# Recognition of a Brevundimonas XRE family transcriptional regulator by a nanobody

Target, the XRE family regulator: MNSDREQEGAVGNVTGAQLRAARGLLNMSVSDLSERTGLAINTIRKAEKTNGPAEVTTASARLLVTTLESAGVLFIAADRHGAGVRLESPDQEPLRRRRDKPSA

Starting nanobody, numbered sequentially: QVQLQESGGGLVQPGGSLRLSCAASGFTGDVLNSSWVRQAPGEGREWVSRISGDGAFIYYADSVKGRFTIARDNVKNTLYLLMDSLKSDDTAVYYCARRVRTNFFYGLNYYWGQGTQVTVSS

Structure prediction before any mutation:
Amino acid sequence: MNSDREQEGAVGNVTGAQLRAARGLLNMSVSDLSERTGLAINTIRKAEKTNGPAEVTTASARLLVTTLESAGVLFIAADRHGAGVRLESPDQEPLRRRRDKPSA
Amino acid sequence: QVQLQESGGGLVQPGGSLRLSCAASGFTGDVLNSSWVRQAPGEGREWVSRISGDGAFIYYADSVKGRFTIARDNVKNTLYLLMDSLKSDDTAVYYCARRVRTNFFYGLNYYWGQGTQVTVSS
């Protein structure tokens, strides 16, 4: 059985810039993220307002980060390079917006 | 001990079908998503498909769209890949992977199975 430790925990250190970038990679609106997390739109907008640490409770950060990770986002802590995000899969097609339903 | 065990691989002719299974046991963390990843000889890993823990996000590589279907059975804790219309290019070792958060401050892990060989050859 193989395992990889992918990242140290992202939740307490997530930045608004990372959240905005993650939504961009997924083509996910604030409204889509609100629906999926149960957080109010204004809570998400506040979290994304600055490039620094997101201005949200730990519980809200948890919901945001976990939802974006489940959709295929990797959160990358700063090291010799700045903090960032990337897709788990290299050729992932962006998600459609809430009103654009995929073909069955 | 956590385990992922793939099964269902084999030798099949082009145009044929296979169903891969991945049985999971021993996991205690939150499952963020589960994936099928394949690796052909001398090549890097290719994410074939992924499904989120709640089923809300499903991804397929362009090379398999319309031919492969990912599915989960949460009661049996088993991940499936239904493969139809197989081509020689689908020949690879297929791994299941599970992305799990075990500790909110420290722990986001990928777990990998041993792999099952799929060979598509006439």
């Amino acid at each position: 059985m193989n395992s990889d430790r992918e990242q140290e925990g992202a939740v307490g250190n997530v930045t608004g810039a990372q959240l905005r970038a993650a939504r961009g990679l997924l083509n996910m609106s604030v409204s889509d993220l609100s629906e999926r997390t149960g957080l109010a739109i204004n809570t998400i907008r506040k979290a994304e307002k600055t490039n620094g640490p997101a201005e949200v409770t730990t519980a809200s950060a948890r919901l945001l980060v976990t939802t974006l990770e489940s959709a295929g986002v990797l959160f990358i802590a700063a090291d010799r390079h700045g903090a960032g995000v990337r897709l788990e899969s290299p050729d992932q097609e962006p998600l459609r917006r809430r009103r654009d339903k995929p073909s069955a | 001990q956590v385990q992922l065990q793939e099964s269902g691989g084999g030798l099949v002719q082009p145009g044929g079908s296979l169903r891969l299974s991945c049985a999971a046991s021993g996991f205690t963390g939150d499952v963020l998503n589960s994936s099928w990843v394949r690796q052909a000889p001398g090549e890097g890993r290719e994410w074939v498909s992924r499904i989120s823990g709640d089923g809300a996000f499903i991804y397929y590589a362009d090379s398999v769209k319309g031919r492969f279907t990912i599915a989960r059975d949460n009661v049996k804790n088993t991940l499936y890949l239904l493969m139809d219309s197989l081509k020689s290019d689908d020949t690879a070792v297929y791994y299941c992977a599970r992305r799990v958060r075990t500790n909110f401050f420290y722990g986001l892990n990928y777990y990998w199975g041993q792999g099952t060989q799929v060979t598509v050859s006439s």

All structures and binding changes were computed, not measured, and reflect how a prediction model rated each variant's interface.

## 1. Arg50→Gly + Arg99→Tyr + Arg101→Lys

Predicted binding was far weaker with these mutations, and no reliable complex emerged. Binder Arg50 and Arg99 had formed salt bridges with target Glu88, and Arg101 with target Glu69. Removing two positive charges probably left this acidic surface poorly matched, although no mutation was isolated.

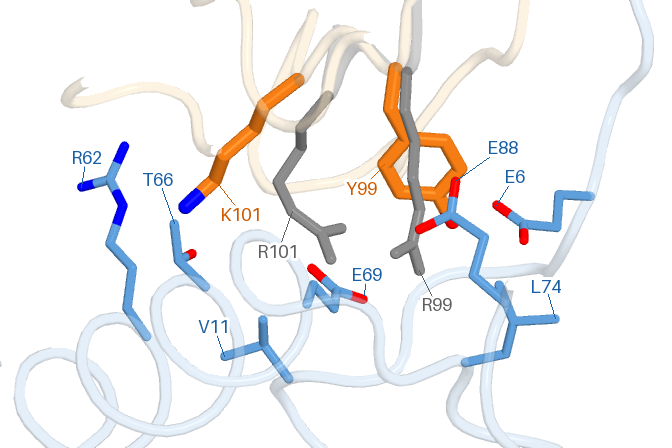
Arg99→Tyr and Arg101→Lys on the earlier pose near target Glu69 and Glu88, with old side chains gray, new ones orange and target residues blue. Throughout, dashed lines are the polar contacts of just the one model drawn; the text follows the consensus of the predictions, so the two can differ.

## 2. Tyr59→Gln + Phe104→Leu + Tyr111→Gln

This step left predicted binding about the same and was not kept. As the binder shifted, position 59 exchanged packing on target Gln92 for a hydrogen bond to the Ala71 backbone. Position 104 lost its packing on target Val11 and Arg62, and position 111 left target Ser3. Those contacts were apparently dispensable or compensated.

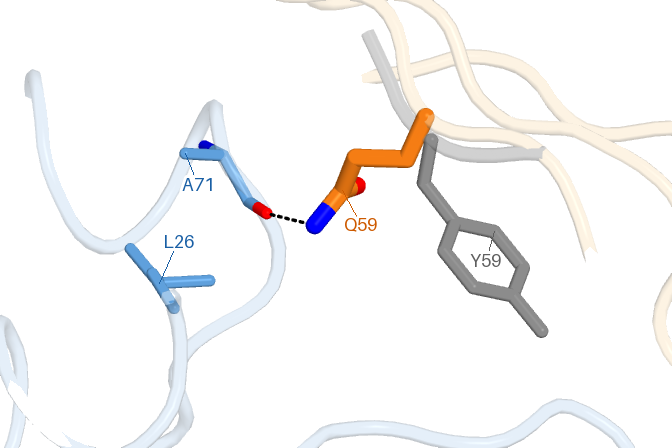
Tyr59→Gln in the new pose, beside target Leu26 and Ala71.

## 3. Asn33→Ile

This mutation was expected to reduce affinity sharply. Binder Asn33 had hydrogen-bonded to target Glu88, and the variant could not be placed with confidence. Isoleucine offers a carboxylate no side-chain donor, which suggests that this site favors a polar residue.

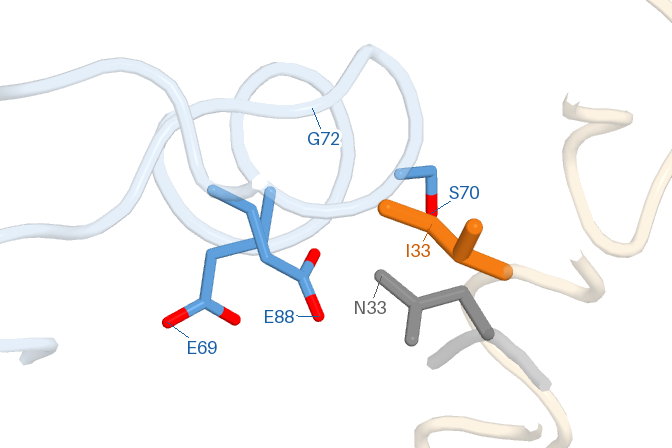
Asn33→Ile among target Glu69, Ser70, Gly72 and Glu88.

## 4. Asn109→Ser

Predicted binding was essentially unchanged, so the parent sequence stood. Binder Asn109 had only grazed target Asp4 and Arg5, and serine still brushed Asp4. Little seemed to be at stake here.

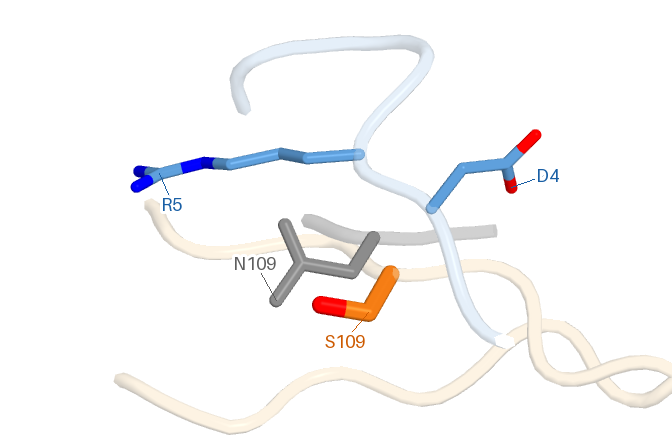
Asn109→Ser beside target Asp4 and Arg5.

## 5. Ser52→Phe

Phenylalanine was predicted to diminish binding greatly, leaving no dependable pose. Binder Ser52 had rested against target Ser70, near the end of a helix. An aromatic ring probably needed more room than that close approach allowed.

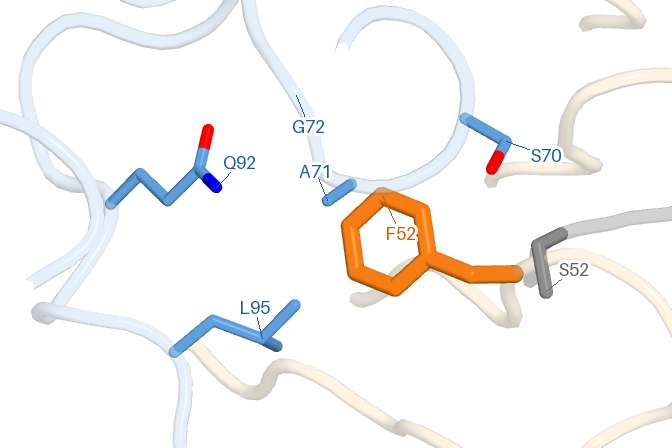
Ser52→Phe near target Ser70, Ala71, Gln92 and Leu95.

## 6. Ala56→Tyr + Phe105→Ser

Predicted binding was stronger, and this variant became the parent sequence. Binder Tyr56 lay against target Arg36, which alanine had scarcely reached. Arg36 also gained a salt bridge with binder Asp54 while losing its packing with binder Phe57. Elsewhere, binder Tyr59 bonded to the target's Ala71 backbone, and Phe104 reached target Thr66.

An aromatic face suits arginine's flat, charged group, and position 105 remained marginal. Tyrosine was thus a plausible contributor, but it was not tested alone.

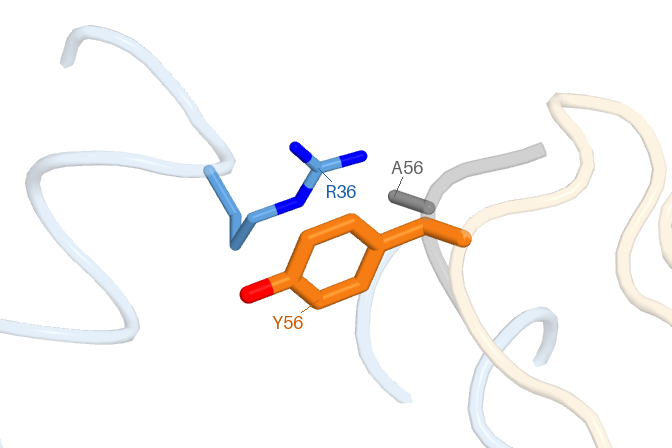
Ala56→Tyr beside target Arg36.

## 7. Asn33→Leu + Tyr56→Trp + Ser105→Pro

Together these mutations were expected to reduce affinity. In a shifted pose, binder Trp56 spread over target Glu35, Arg36 and Arg97, while Pro105 stayed peripheral. Binder Leu33 leaned on target Ser70 but could not hydrogen-bond to Glu88. As step 3 suggested, losing that bond may have been costly.

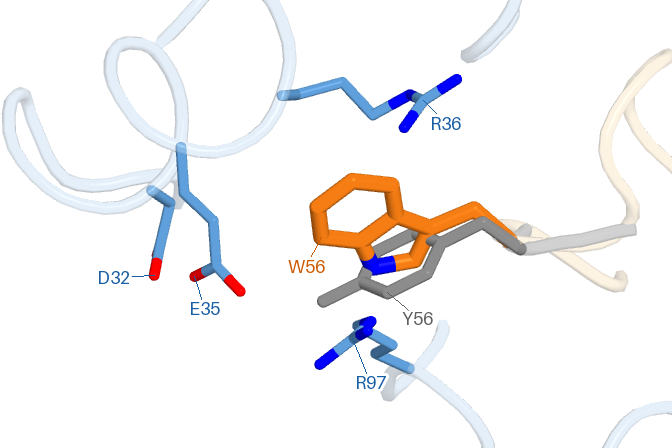
Tyr56→Trp in the new pose, with target Glu35, Arg36 and Arg97.

## 8. Arg101→His + Leu108→Tyr + Tyr110→His

Much weaker binding was predicted. Binder Tyr108 gained hydrogen bonds to target Glu69 and the Phe75 backbone, but position 101 lost its salt bridge to Glu69, and His110 made no lasting contact. Histidine, shorter and mostly neutral, was probably a poor substitute for arginine, although the three effects could not be separated.

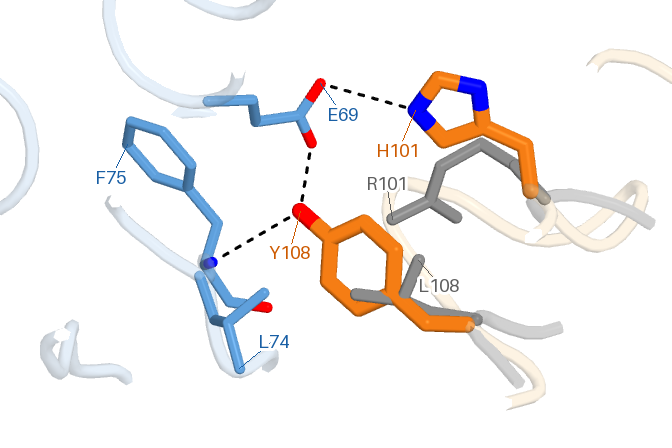
Leu108→Tyr and Arg101→His in the new pose, with target Glu69, Leu74 and Phe75.

## 9. Asp54→Trp + Arg101→Thr + Tyr106→Asp

This combination was predicted to diminish binding severely and gave no trustworthy complex. It removed two salt bridges, from binder Asp54 to target Arg36 and from binder Arg101 to target Glu69. Binder Tyr106 had hardly met the target, so the lost charge pairs seemed the likelier explanation.

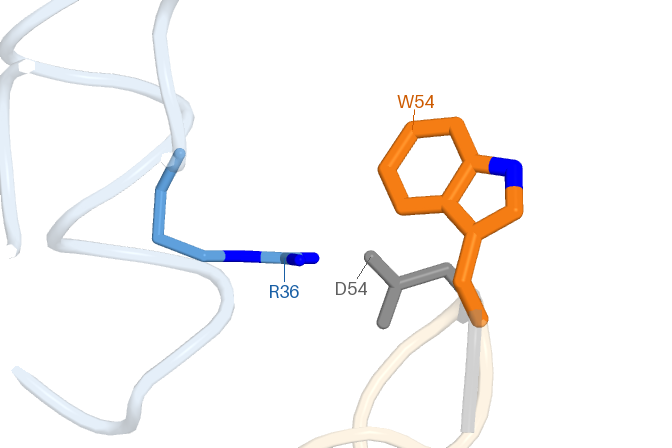
Asp54→Trp on the earlier pose, beside target Arg36.

## 10. Arg50→Thr + Ser52→Met + Tyr59→Asn

Predicted binding was far weaker, and the binder's placement became uncertain. Its Arg50 had hydrogen-bonded to target Ser89 and Gln92, and its Tyr59 to Gln92 and the Ala71 backbone. Shorter residues may have failed to reach these partners, while methionine may have crowded target Ser70, echoing step 5.

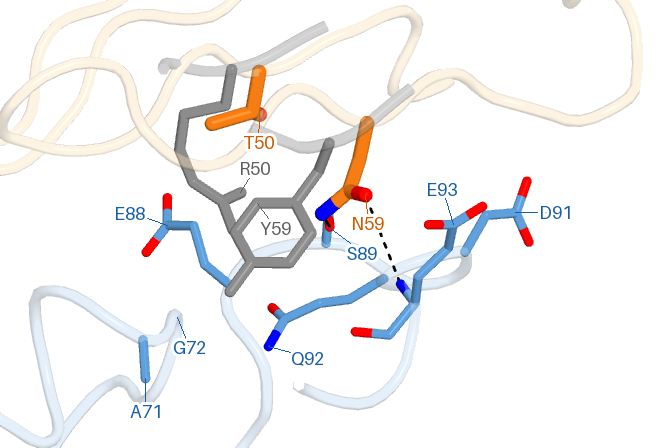
Tyr59→Asn and Arg50→Thr near target Ala71, Glu88, Ser89 and Gln92.

## 11. Ser105→Leu

Leucine was predicted to boost binding and entered the parent sequence. Whereas serine had skimmed target Gly9 and Ala10, binder Leu105 nestled against target Ala10, Val14, Val65 and Phe75. Covering this nonpolar patch probably explained the gain. The binder also moved, bringing its Tyr59 to target Ser89 and Pro90 and drawing its Phe104 off target Arg62 and Thr66.

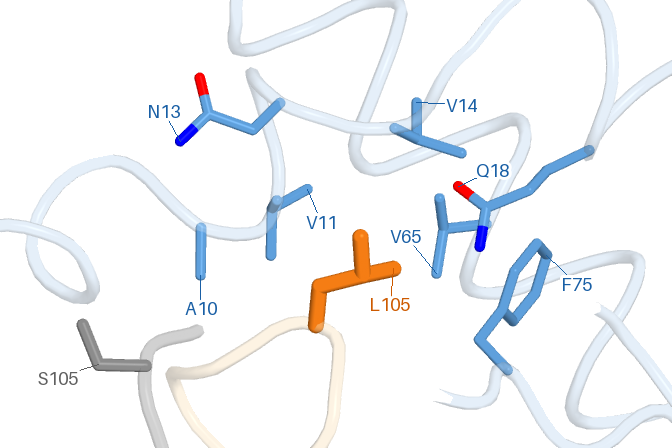
Ser105→Leu in the new pose, among target Ala10, Val14, Val65 and Phe75.

## 12. Arg99→Met + Asn103→Asp + Phe104→Gly

These mutations were expected to reduce affinity greatly. Binder Arg99 had paired with target Glu69 and Glu88 and hydrogen-bonded to the Glu69 and Val73 backbones. Methionine merely lay against target Leu74 and Glu88, while binder Asp103 and Gly104 had no stable contacts. Losing the arginine's polar network probably mattered, though removing the ring at 104 may have contributed.

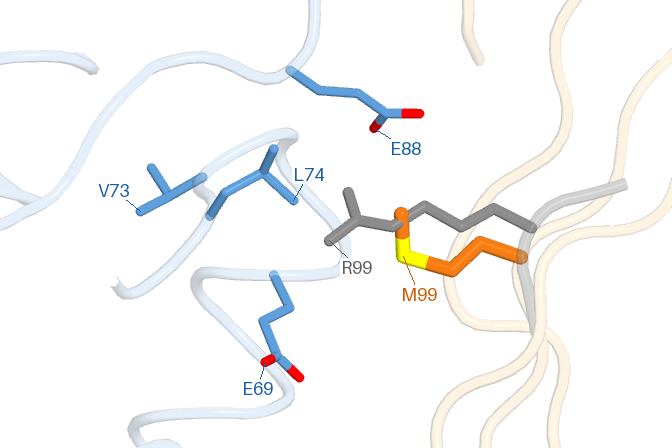
Arg99→Met among target Glu69, Val73, Leu74 and Glu88.

## 13. Phe57→Arg

With arginine here, predicted binding was weaker. Binder Phe57 had covered target Met28, Ala71 and Leu95, whereas arginine settled against target Leu26 in an altered pose. New backbone hydrogen bonds to target Ser70 apparently did not make up for taking an aromatic ring off a hydrophobic patch.

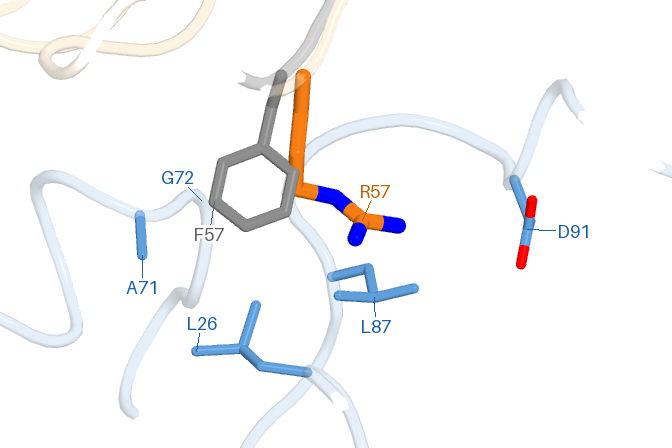
Phe57→Arg in the new pose, near target Leu26, Ala71 and Asp91.

## 14. Val31→Ile + Tyr106→Leu + Leu108→Thr

This set was expected to enhance affinity, and all three mutations joined the parent sequence. Binder Leu108 had only brushed target Leu74, but Thr108 packed against target Glu8 and hydrogen-bonded to it through both side chain and backbone. Position 106 gave up its contacts with target Gln18, Phe75, Ile76 and Ala77, and position 31 stayed unengaged.

In the shifted pose, binder Arg99 gained a salt bridge to target Glu8, while binder Arg101 and Phe104 engaged target Val11. A closer fit to this N-terminal segment may have outweighed the losses, but no single mutation could be credited.

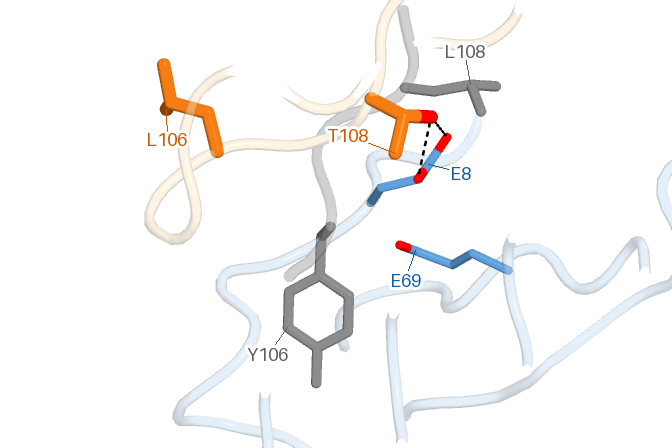
Tyr106→Leu and Leu108→Thr in the new pose, with target Glu8 and Glu69.

## 15. Leu32→Ile

This exchange of isomers was predicted to diminish binding. Leucine had touched target Thr66 and Glu69, whereas isoleucine met Glu69 and Ser70. Binder Arg99 lost its bridge to target Glu8, and Arg101 its packing on target Val11. Branching nearer the backbone may have displaced the binder along the helix.

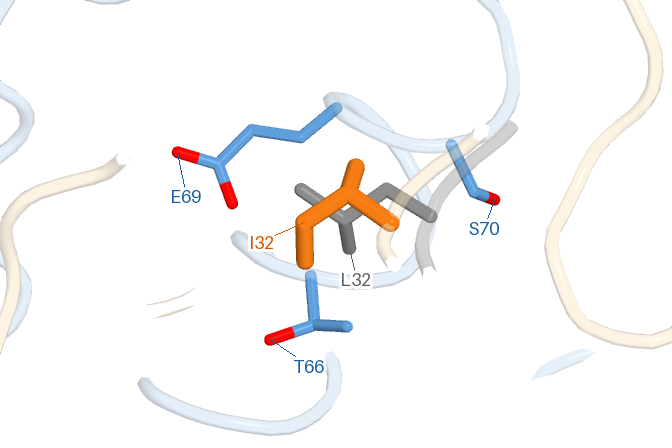
Leu32→Ile beside target Thr66, Glu69 and Ser70.

## 16. Arg50→Gly + Tyr59→Trp

Predicted binding was weaker for this pair. Glycine forfeited the salt bridge to target Glu88 and the hydrogen bonds to Ser89 and Gln92. Binder Trp59 kept contact with target Gln92 but not Ser89 or Asp91. Both mutations thinned the contacts with one target loop, which probably accounted for the decline.

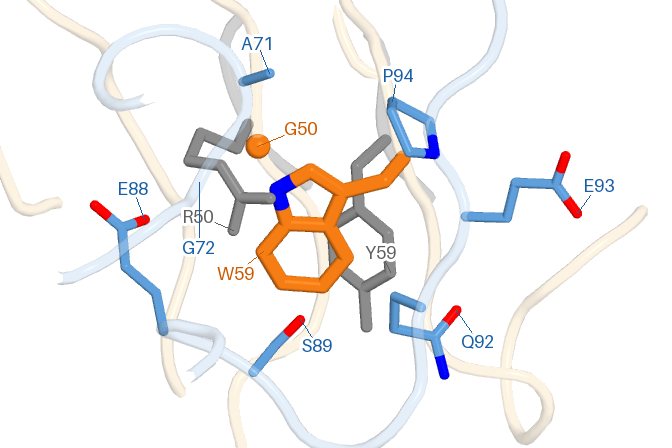
Tyr59→Trp and Arg50→Gly near target Glu88, Ser89 and Gln92.

## What the predictions favored

The best design combined steps 6, 11 and 14, carrying Val31→Ile + Ala56→Tyr + Phe105→Leu + Tyr106→Leu + Leu108→Thr. Its predicted binding was far stronger than the starting nanobody's, and its interface was modelled with confidence.

Final sequence: QVQLQESGGGLVQPGGSLRLSCAASGFTGDILNSSWVRQAPGEGREWVSRISGDGYFIYYADSVKGRFTIARDNVKNTLYLLMDSLKSDDTAVYYCARRVRTNFLLGTNYYWGQGTQVTVSS

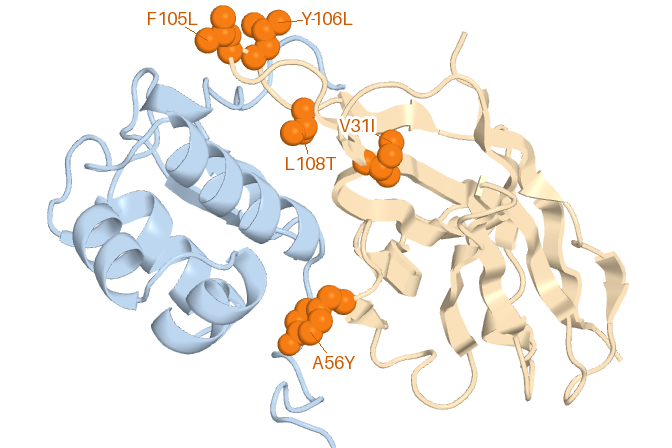
The final complex, with the target pale blue, the binder pale orange and side chains that differ from the start as orange spheres.

The predictions favored positive charges and hydrogen-bond donors facing the target's glutamates: binder Arg50, Arg99, Arg101 and Asn33 around target Glu69 and Glu88, with Thr108 and Arg99 at target Glu8. Target Arg36 was well matched by an acid at binder position 54 and tyrosine at 56.

Around these polar contacts, they favored leucine at 32, a small residue at 52 and phenylalanine at 57 against target Met28 and Ala71. Leucine was preferred to serine at 105, although its hydrophobic contacts did not persist in the final pose.

They argued against bulk at 52, aliphatic residues at 33, isoleucine at 32 and arginine at 57. Every variant that replaced Arg50, Arg99 or Arg101 also had weaker predicted binding, though always alongside other mutations.